Biochemist: The target is acetoacetyl-CoA synthetase from a laurasiatherian mammal, possibly just one domain of it: MLGRSDGTLNPNGVRFGSSEIYNIVEAFEEVADSLCVPQYNKDGEERVLLFLKMASGHSFGPELVKSICNAIRVGLSARHVPSLILETKGIPYTLNGKKVEVAVKQIIAGKAVEHRGAFSNPEALDLYRDIPELQDF

The starting design is a 66-residue minibinder: MREEIMLALMNAKNEEEFDRALDIAFDYMFNADDDDDANTVYYMFIFFDRVKRRFRRRMRRERRAQ

Folding the sequences together gives this model.
């Protein structure tokens, strides 16, 4: 965390400014969109997840993942590198055009999300329910 | 060489030492001349996640002991 604010300010934790991640990641021509959210385990430990929506004609794979990790490491720090990078088919947004980090965090934690009318693309939320790669945390 | 990186990660005494060790570990991973498949990258992420979590737990324990 280098002093940028996010939805939850915590300069002394593992929390960091998601906008700094987005600026680096979305500069990749292979990436159409991205979403950075925390996940918590039963012990209250946090890890950072990065979801990538691929641009048309590009595929998700280990070479891209390595390149993105290195760009984040060099542009910010090794501590900013997400713990897991996954592909997604959609990123949910509010009607005001803001990424929906909080609702996705809640869905990953197994919680229901109400007020689907607050989102421009509420069906994208369903993509984050019961993701197999996240179940071992 | 890998063993030295592991020891640096496990023995880091503060956030700065851990960040340096983690940076070295990522640099080693990225510069490896092994074009392994997706499984290798996946296992590296799982491993680094465990190392980061162990470090956080150790720092919490040390703060409580003070």
């Amino acid at each position: 965390m280098l002093g940028r604010s996010d939805g939850t300010l915590n300069p002394n934790g593992v929390r960091f400014g998601s906008s700094e991640i987005y600026n680096i990641v979305e500069a990749f021509e292979e990436v159409a969109d991205s979403l950075c959210v925390p996940q918590y385990n039963k012990d209250g430990e946090e890890r950072v997840l990065l979801f990538l929506k691929m641009a048309s004609g590009h595929s998700f794979g280990p070479e891209l993942v390595k390149s993105i990790c290195n760009a984040i490491r060099v542009g910010l720090s090794a501590r900013h590198v997400p713990s897991l990078i996954l592909e997604t088919k959609g990123i949910p947004y509010t009607l005001n055009g803001k990424k929906v980090e909080v609702a996705v965090k809640q869905i990953i934690a197994g919680k229901a999300v109400e007020h689907r009318g607050a989102f421009s693309n509420p069906e994208a939320l369903d993509l984050y329910r019961d993701i197999p790669e996240l179940q071992d945390f | 060489m890998r063993e030295e990186i592991m020891l640096a990660l496990m023995n880091a005494k503060n956030e700065e030492e851990f960040d340096r060790a983690l940076d070295i570990a990522f640099d080693y991973m990225f510069n490896a001349d092994d074009d392994d498949d997706a499984n290798t990258v996946y296992y590296m992420f799982i491993f680094f996640d465990r190392v980061k979590r162990r470090f956080r737990r150790r720092m919490r324990r040390e703060r409580r002991a003070q």

Where do they meet?

Structural biologist: The binder's second helix lies along the target's helical residues Lys66, Asn70, Arg73, Ala78 and Arg79, offering acidic side chains to the arginines. Its third helix covers the target's Pro62, Val65 and the stretch from Ser83 to Ile85, then reaches Glu45 with its own arginines. All the structures and outcomes here are computed, so they are plausible but untested by experiment.

Biochemist: For the first trial, is F26L+F30L+F45V a good or bad idea for binding?

Structural biologist: A bad idea; predicted binding drops. In the starting design, Phe26 rests against the target's Arg73, Ala78 and Val81, Phe30 against Lys66 and Asn70, and Phe45 against Val65, Ser83, Leu84 and Ile85. The variant has no dependable placement. Shrinking all three rings may remove too much nonpolar surface, but no single mutation can be blamed.

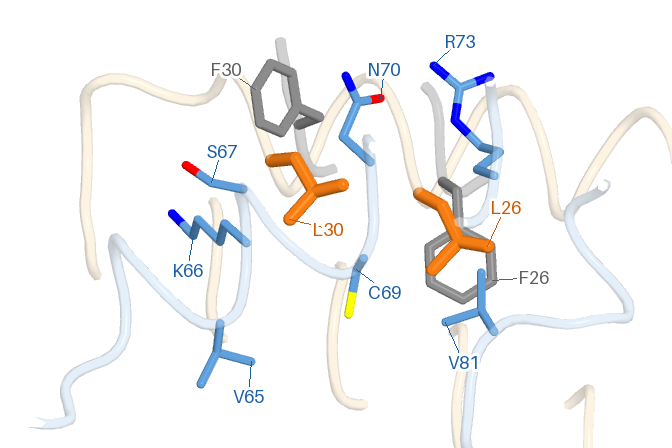
F26L and F30L, overlaid on the earlier pose near the target's Lys66, Asn70, Arg73 and Val81, with old side chains gray, new ones orange and target residues blue. Dashes in these pictures mark polar contacts in a single prediction; the description keeps to bonds found in a majority of the models.

Biochemist: Would K52S outcompete the starting design?

Structural biologist: No, it would be expected to lose. The binder's Lys52, on the third helix, hydrogen-bonds to the target's Ser83 and the backbone of Val81. Serine is probably too short to reach them, though the model cannot place this variant reliably.

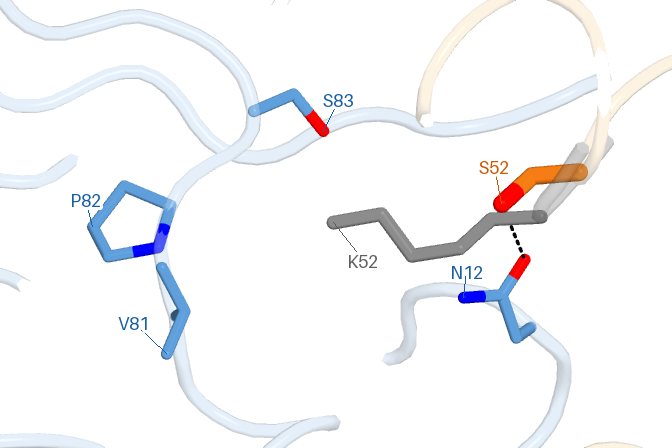
K52S beside the target's Asn12, Val81, Pro82 and Ser83.

Biochemist: If I drop E15Q+D23G+F45Y from the panel, do I miss a better binder?

Structural biologist: No, drop it; modelled binding declines. The binder's Glu15 and Asp23 form salt bridges with the target's Arg79 and Arg73. The variant removes both charges, puts a flexible glycine in a helix and brings a hydroxyl to the mostly greasy patch under Phe45. Any of these could hurt, and no clear pose emerges to tell them apart.

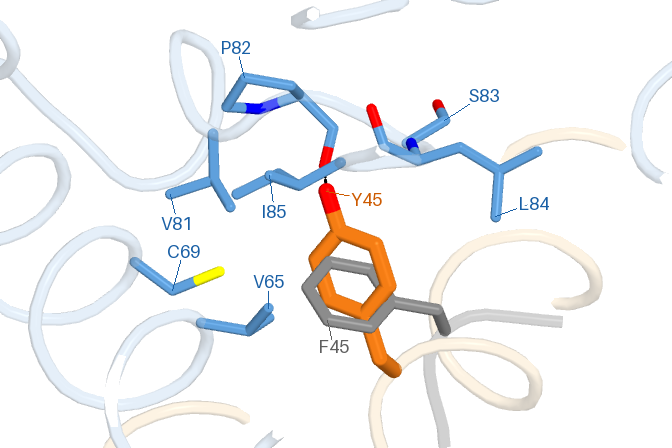
F45Y among the target's Val65, Cys69, Ser83, Leu84 and Ile85.

Biochemist: Is binding better after F26D, or not?

Structural biologist: It is predicted to be worse. Aspartate might seem a natural partner for the target's Arg73, but it cannot cover Ala78 and Val81 as the ring does. I infer that this spot needs nonpolar contact more than another charge, although the variant's position is uncertain.

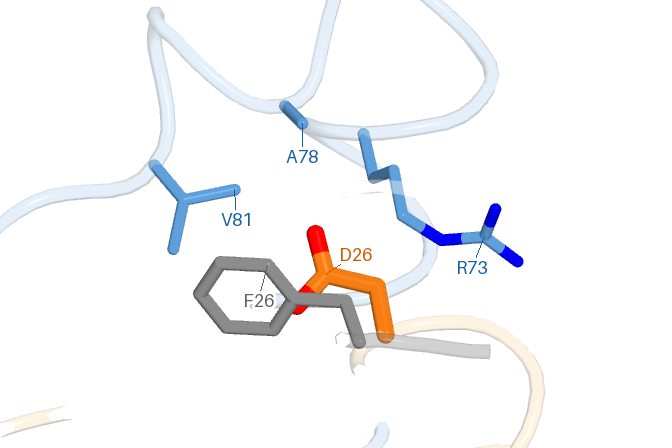
F26D, overlaid on the earlier pose, with the target's Arg73, Ala78 and Val81.

Biochemist: What about D19N+A38S+R57Y, good idea or bad?

Structural biologist: Bad, according to the prediction. The binder's Asp19 pairs with the target's Arg79, Ala38 touches Pro62, and Arg57 pairs with Glu45. Neutralizing charges at both sites while making a nonpolar contact polar could explain it, but the effects are mixed together and the docking is unresolved.

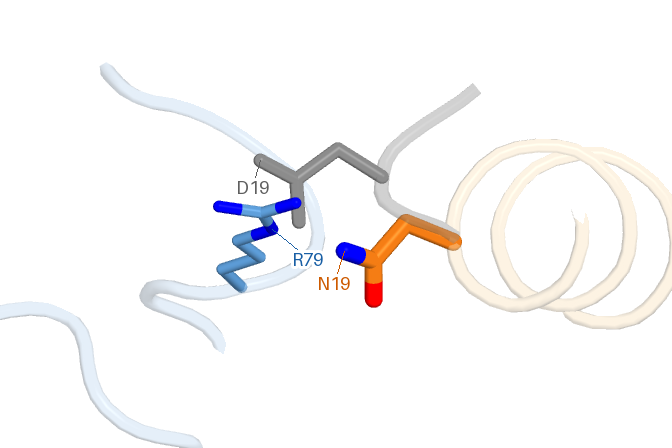
D19N next to the target's Arg79.

Biochemist: Would F30K beat the starting design for the target?

Structural biologist: No, the model has it losing. The binder's Phe30 lies against the target's Lys66 and Asn70, with Arg73 nearby. A lysine would bring positive charge to an already positive surface. Repulsion is a reasonable guess, with no trustworthy pose to confirm it.

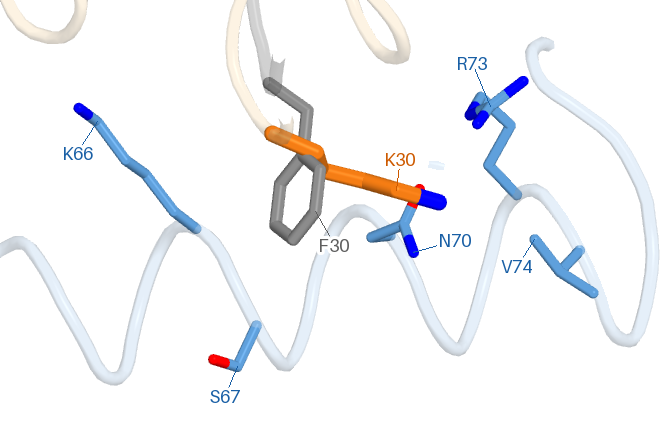
F30K, overlaid on the earlier pose, near the target's Lys66, Asn70 and Arg73.

Biochemist: Suppose I leave out F26W. Am I passing up a better binder?

Structural biologist: No, computed binding weakens. Tryptophan keeps position 26 aromatic, but its double ring may be too broad for the space by the target's Arg73, Ala78 and Val81. The variant settles into no convincing arrangement, so the original design remains the current lead.

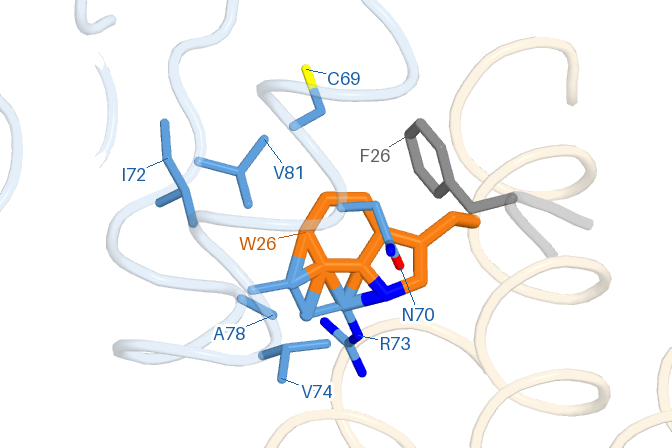
F26W among the target's Cys69, Arg73, Ala78 and Val81.

Biochemist: And after F26Y, is binding better or not?

Structural biologist: Better, the model predicts. Tyr26 meets the same target residues as phenylalanine: Arg73, Ala78 and Val81. A single aromatic ring seems to suit this spot. The hydroxyl shows no hydrogen bond to the target, so the contacts don't explain the gain. This variant becomes the current lead.

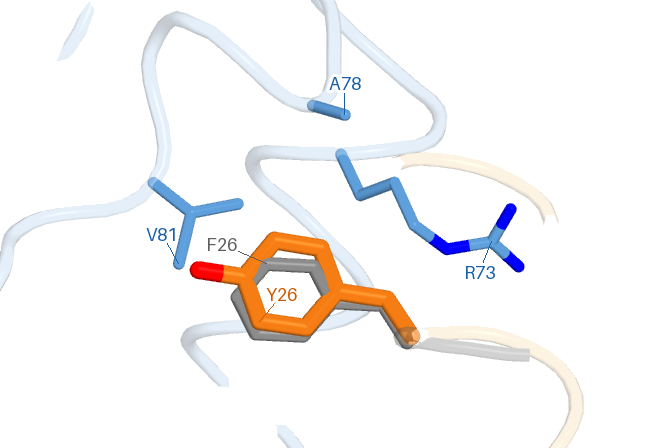
F26Y with the target's Arg73, Ala78 and Val81.

Biochemist: On that background, is A38M a good idea or a bad one?

Structural biologist: A very good one; predicted affinity rises by a large margin. In the Tyr26 design, Ala38, early in the third helix, has no lasting contact with the target. Methionine reaches across the target's Phe60, Gly61, Pro62 and Val65, and its long, flexible side chain probably buries nonpolar surface that alanine leaves uncovered.

The binder also gains a salt bridge from Asp36 to the target's Lys66 and a hydrogen bond from Asp49 to Ser83, while Arg57 stops pressing against Glu45. Met38 joins Tyr26 in the current lead.

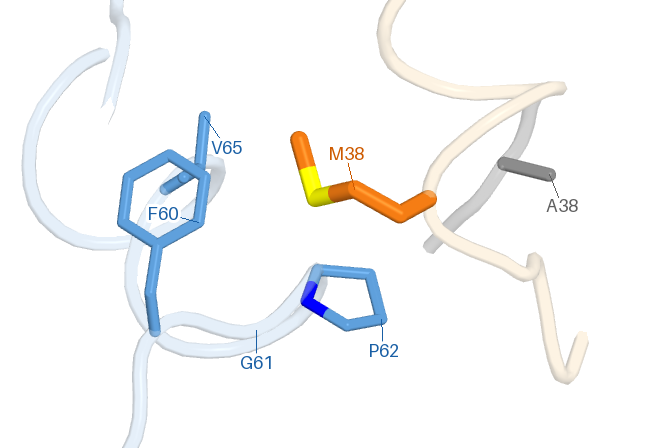
A38M by the target's Phe60, Gly61, Pro62 and Val65, with the old binder overlaid on the new pose.

Biochemist: Would L22I+F30L+F45M outcompete the current lead?

Structural biologist: Yes, it is expected to win. Ile22 keeps leucine's contact with the target's Ala78. Leu30 touches Lys66 and Cys69, as Phe30 does in the Met38 design, and adds Asn70. Met45 holds on to Val65, Leu84 and Ile85 but gives up Cys69 and Ser83.

Elsewhere, the binder's Ile46 now meets the target's Leu84, Arg53 leans on Glu45, and Lys52 hydrogen-bonds to the backbone of Ala78. Slimmer side chains may let the helices settle better, though no one mutation can take the credit. F30L also appears in the losing first trial, so context evidently matters. All three carry forward.

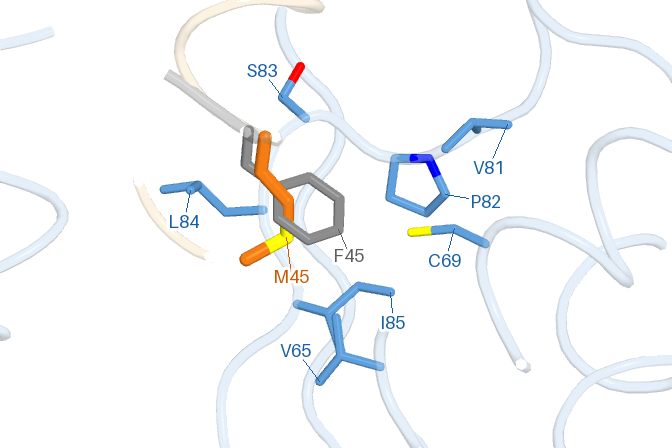
F45M among the target's Val65, Cys69, Ser83, Leu84 and Ile85.

Biochemist: Would dropping M45A from the panel cost me a better binder?

Structural biologist: No, predicted binding falls. Alanine only grazes the target's Ser83 and Leu84, whereas methionine covers Val65, Leu84 and Ile85. The binder's Tyr42 and Ile46 also lose touch with the target's Glu133 and Leu84, and Asp23 fits less snugly against Arg73. Position 45 apparently needs enough length to fill this patch.

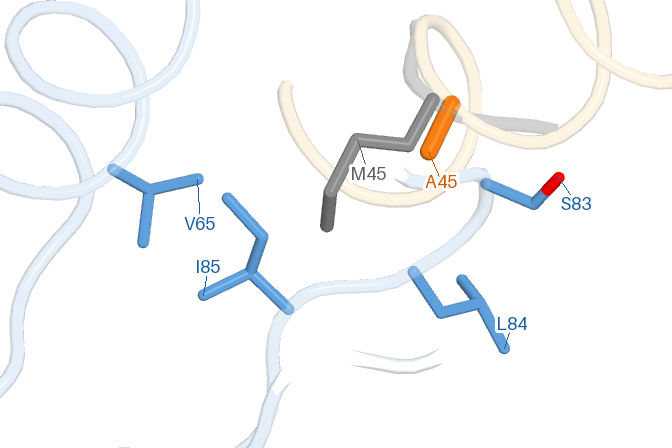
M45A facing the target's Val65, Ser83, Leu84 and Ile85.

Biochemist: Does M29F+N31F+K52T leave binding better, or not?

Structural biologist: Worse, as modelled. Phe29 lies against the target's Lys66, which methionine only brushes, while Phe31 loses asparagine's faint contact with Asn70. Thr52 still touches the target's Asn12 but lacks lysine's hydrogen bonds to the backbone of Ala78 and Val81. The binder's Leu30 and Met45 also slip away from Cys69 and Val65. I suspect the lost hydrogen bonds, though this trial cannot isolate them.

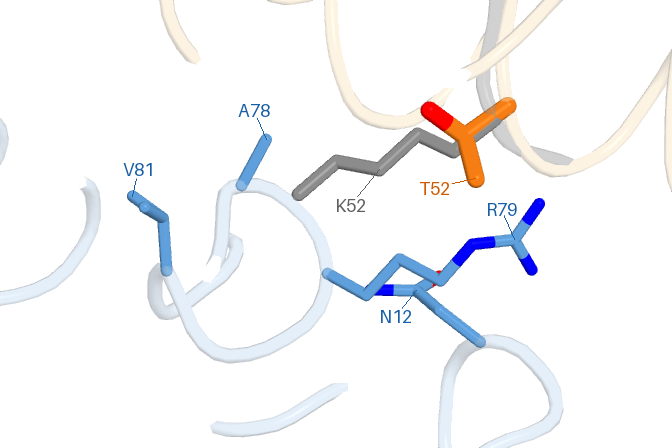
K52T near the target's Asn12, Ala78, Arg79 and Val81.

Biochemist: Good idea or bad: E4R+E15D+N31F?

Structural biologist: Bad; computed affinity goes down. Position 4, on the binder's first helix, has no steady target contact before or after. Asp15 keeps the salt bridge to the target's Arg79, and Phe31 now rests on Asn70. Backbone hydrogen bonds appear between the binder's Asp23 and Leu30 and the target's Arg73 and Lys66, respectively, although Asp23 loses its close packing with Arg73. These contacts offer no clear reason for the decline.

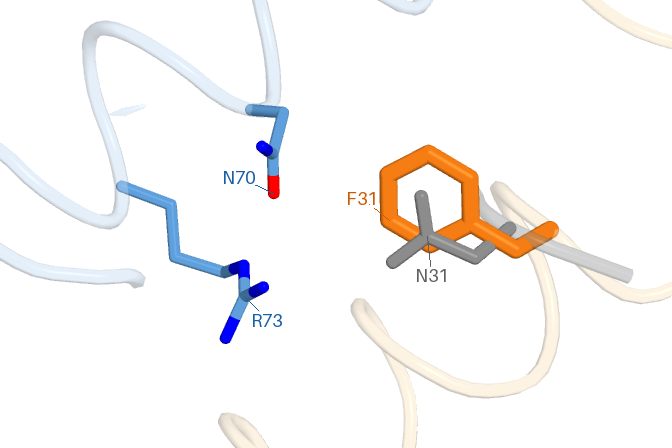
N31F beside the target's Asn70 and Arg73.

Biochemist: Would Y42R win against the current lead?

Structural biologist: No, it is predicted to lose. Tyr42, on the third helix, touches the target's Leu84 and Glu133. Arginine keeps only Leu84 and forms no salt bridge with the glutamate. The binder's Met45 also shifts from Val65 to Cys69, and Arg53 loses a hydrogen bond to the backbone of the target's Glu46. The ring's broad face probably serves better here than a charge.

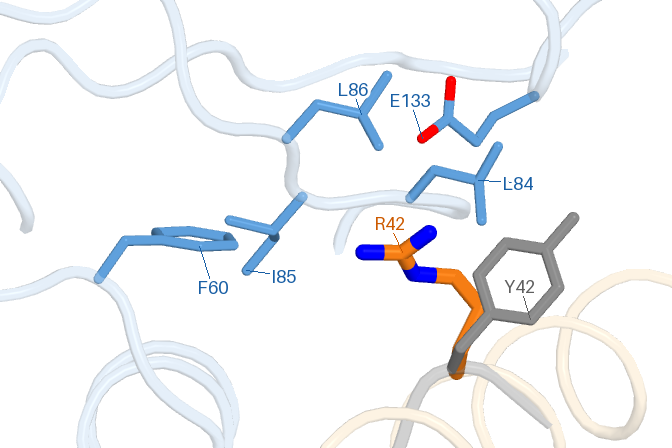
Y42R near the target's Phe60, Leu84, Ile85 and Glu133.

Biochemist: I'm tempted to skip K52T on its own. Would I miss a better binder?

Structural biologist: No, modelled binding declines. Threonine again keeps the contact with the target's Asn12 and forfeits the backbone hydrogen bonds to Ala78 and Val81. The binder's Tyr42 and Ile46 lose contacts too, and Met45 trades Val65 for Cys69 and Ser83. Together with K52S, this suggests that a short hydroxyl side chain cannot replace lysine's reach and charged amino group.

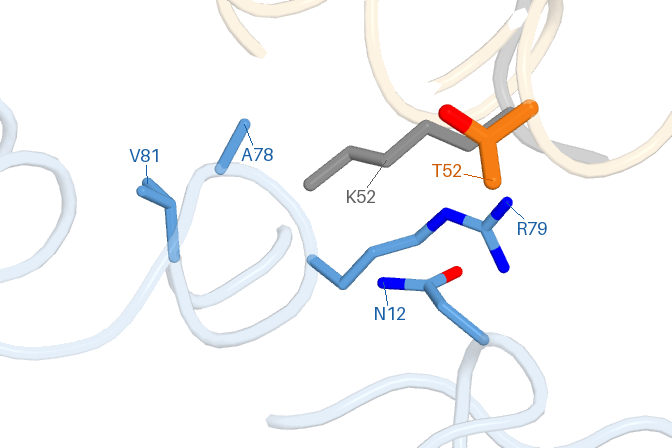
K52T as a single mutation, with the target's Asn12, Ala78, Arg79 and Val81.

Biochemist: Is binding better after T40A?

Structural biologist: It is predicted to be about the same. Neither threonine nor alanine at this third-helix position makes steady contact with the target, so there is probably little to gain or lose. The current lead keeps Thr40.

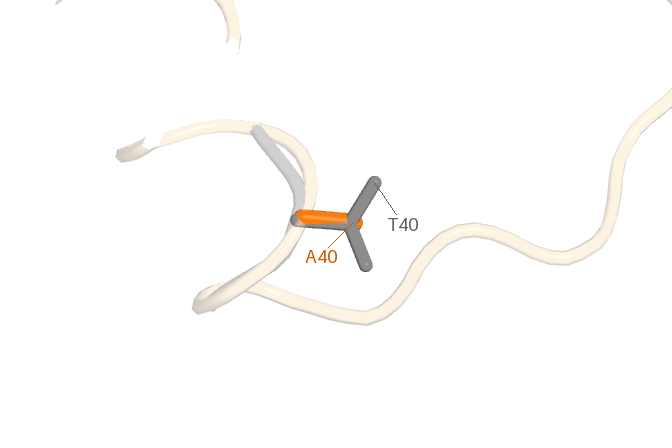
T40A, with no target residue close enough to be drawn.

Biochemist: Which design is best overall?

Structural biologist: The one carrying L22I+F26Y+F30L+A38M+F45M, which has a confidently modelled interface and is predicted to bind far better than the start. Its sequence is: MREEIMLALMNAKNEEEFDRAIDIAYDYMLNADDDDDMNTVYYMMIFFDRVKRRFRRRMRRERRAQ

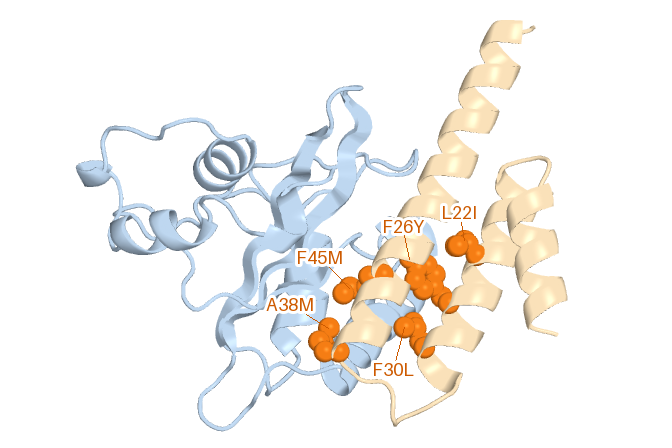
The whole final complex, with the target pale blue, the binder pale orange and side chains that differ from the start as orange spheres.

Biochemist: So what does this target want from a binder?

Structural biologist: The predictions favor a nonpolar core with complementary charges around it. On the binder's third helix, that means methionine at 38 for the target's Phe60 to Val65 patch, a long nonpolar side chain at 45 for Val65, Leu84 and Ile85, and tyrosine at 42 over Leu84 and Glu133. Lysine at 52 supplies hydrogen bonds to the target's backbone. On the second helix, they favor tyrosine at 26, with nonpolar residues at 22 and 30.

The favored design also keeps acidic residues at 15 and 19 for the target's Arg79, at 23 and 27 for Arg73 and at 36 for Lys66, plus arginines at 53, 57 and 60 near Glu45, though none of these is tested alone. The predictions argue against aspartate or tryptophan at 26, positive charge at 30 or 42, and short side chains at 38, 45 or 52.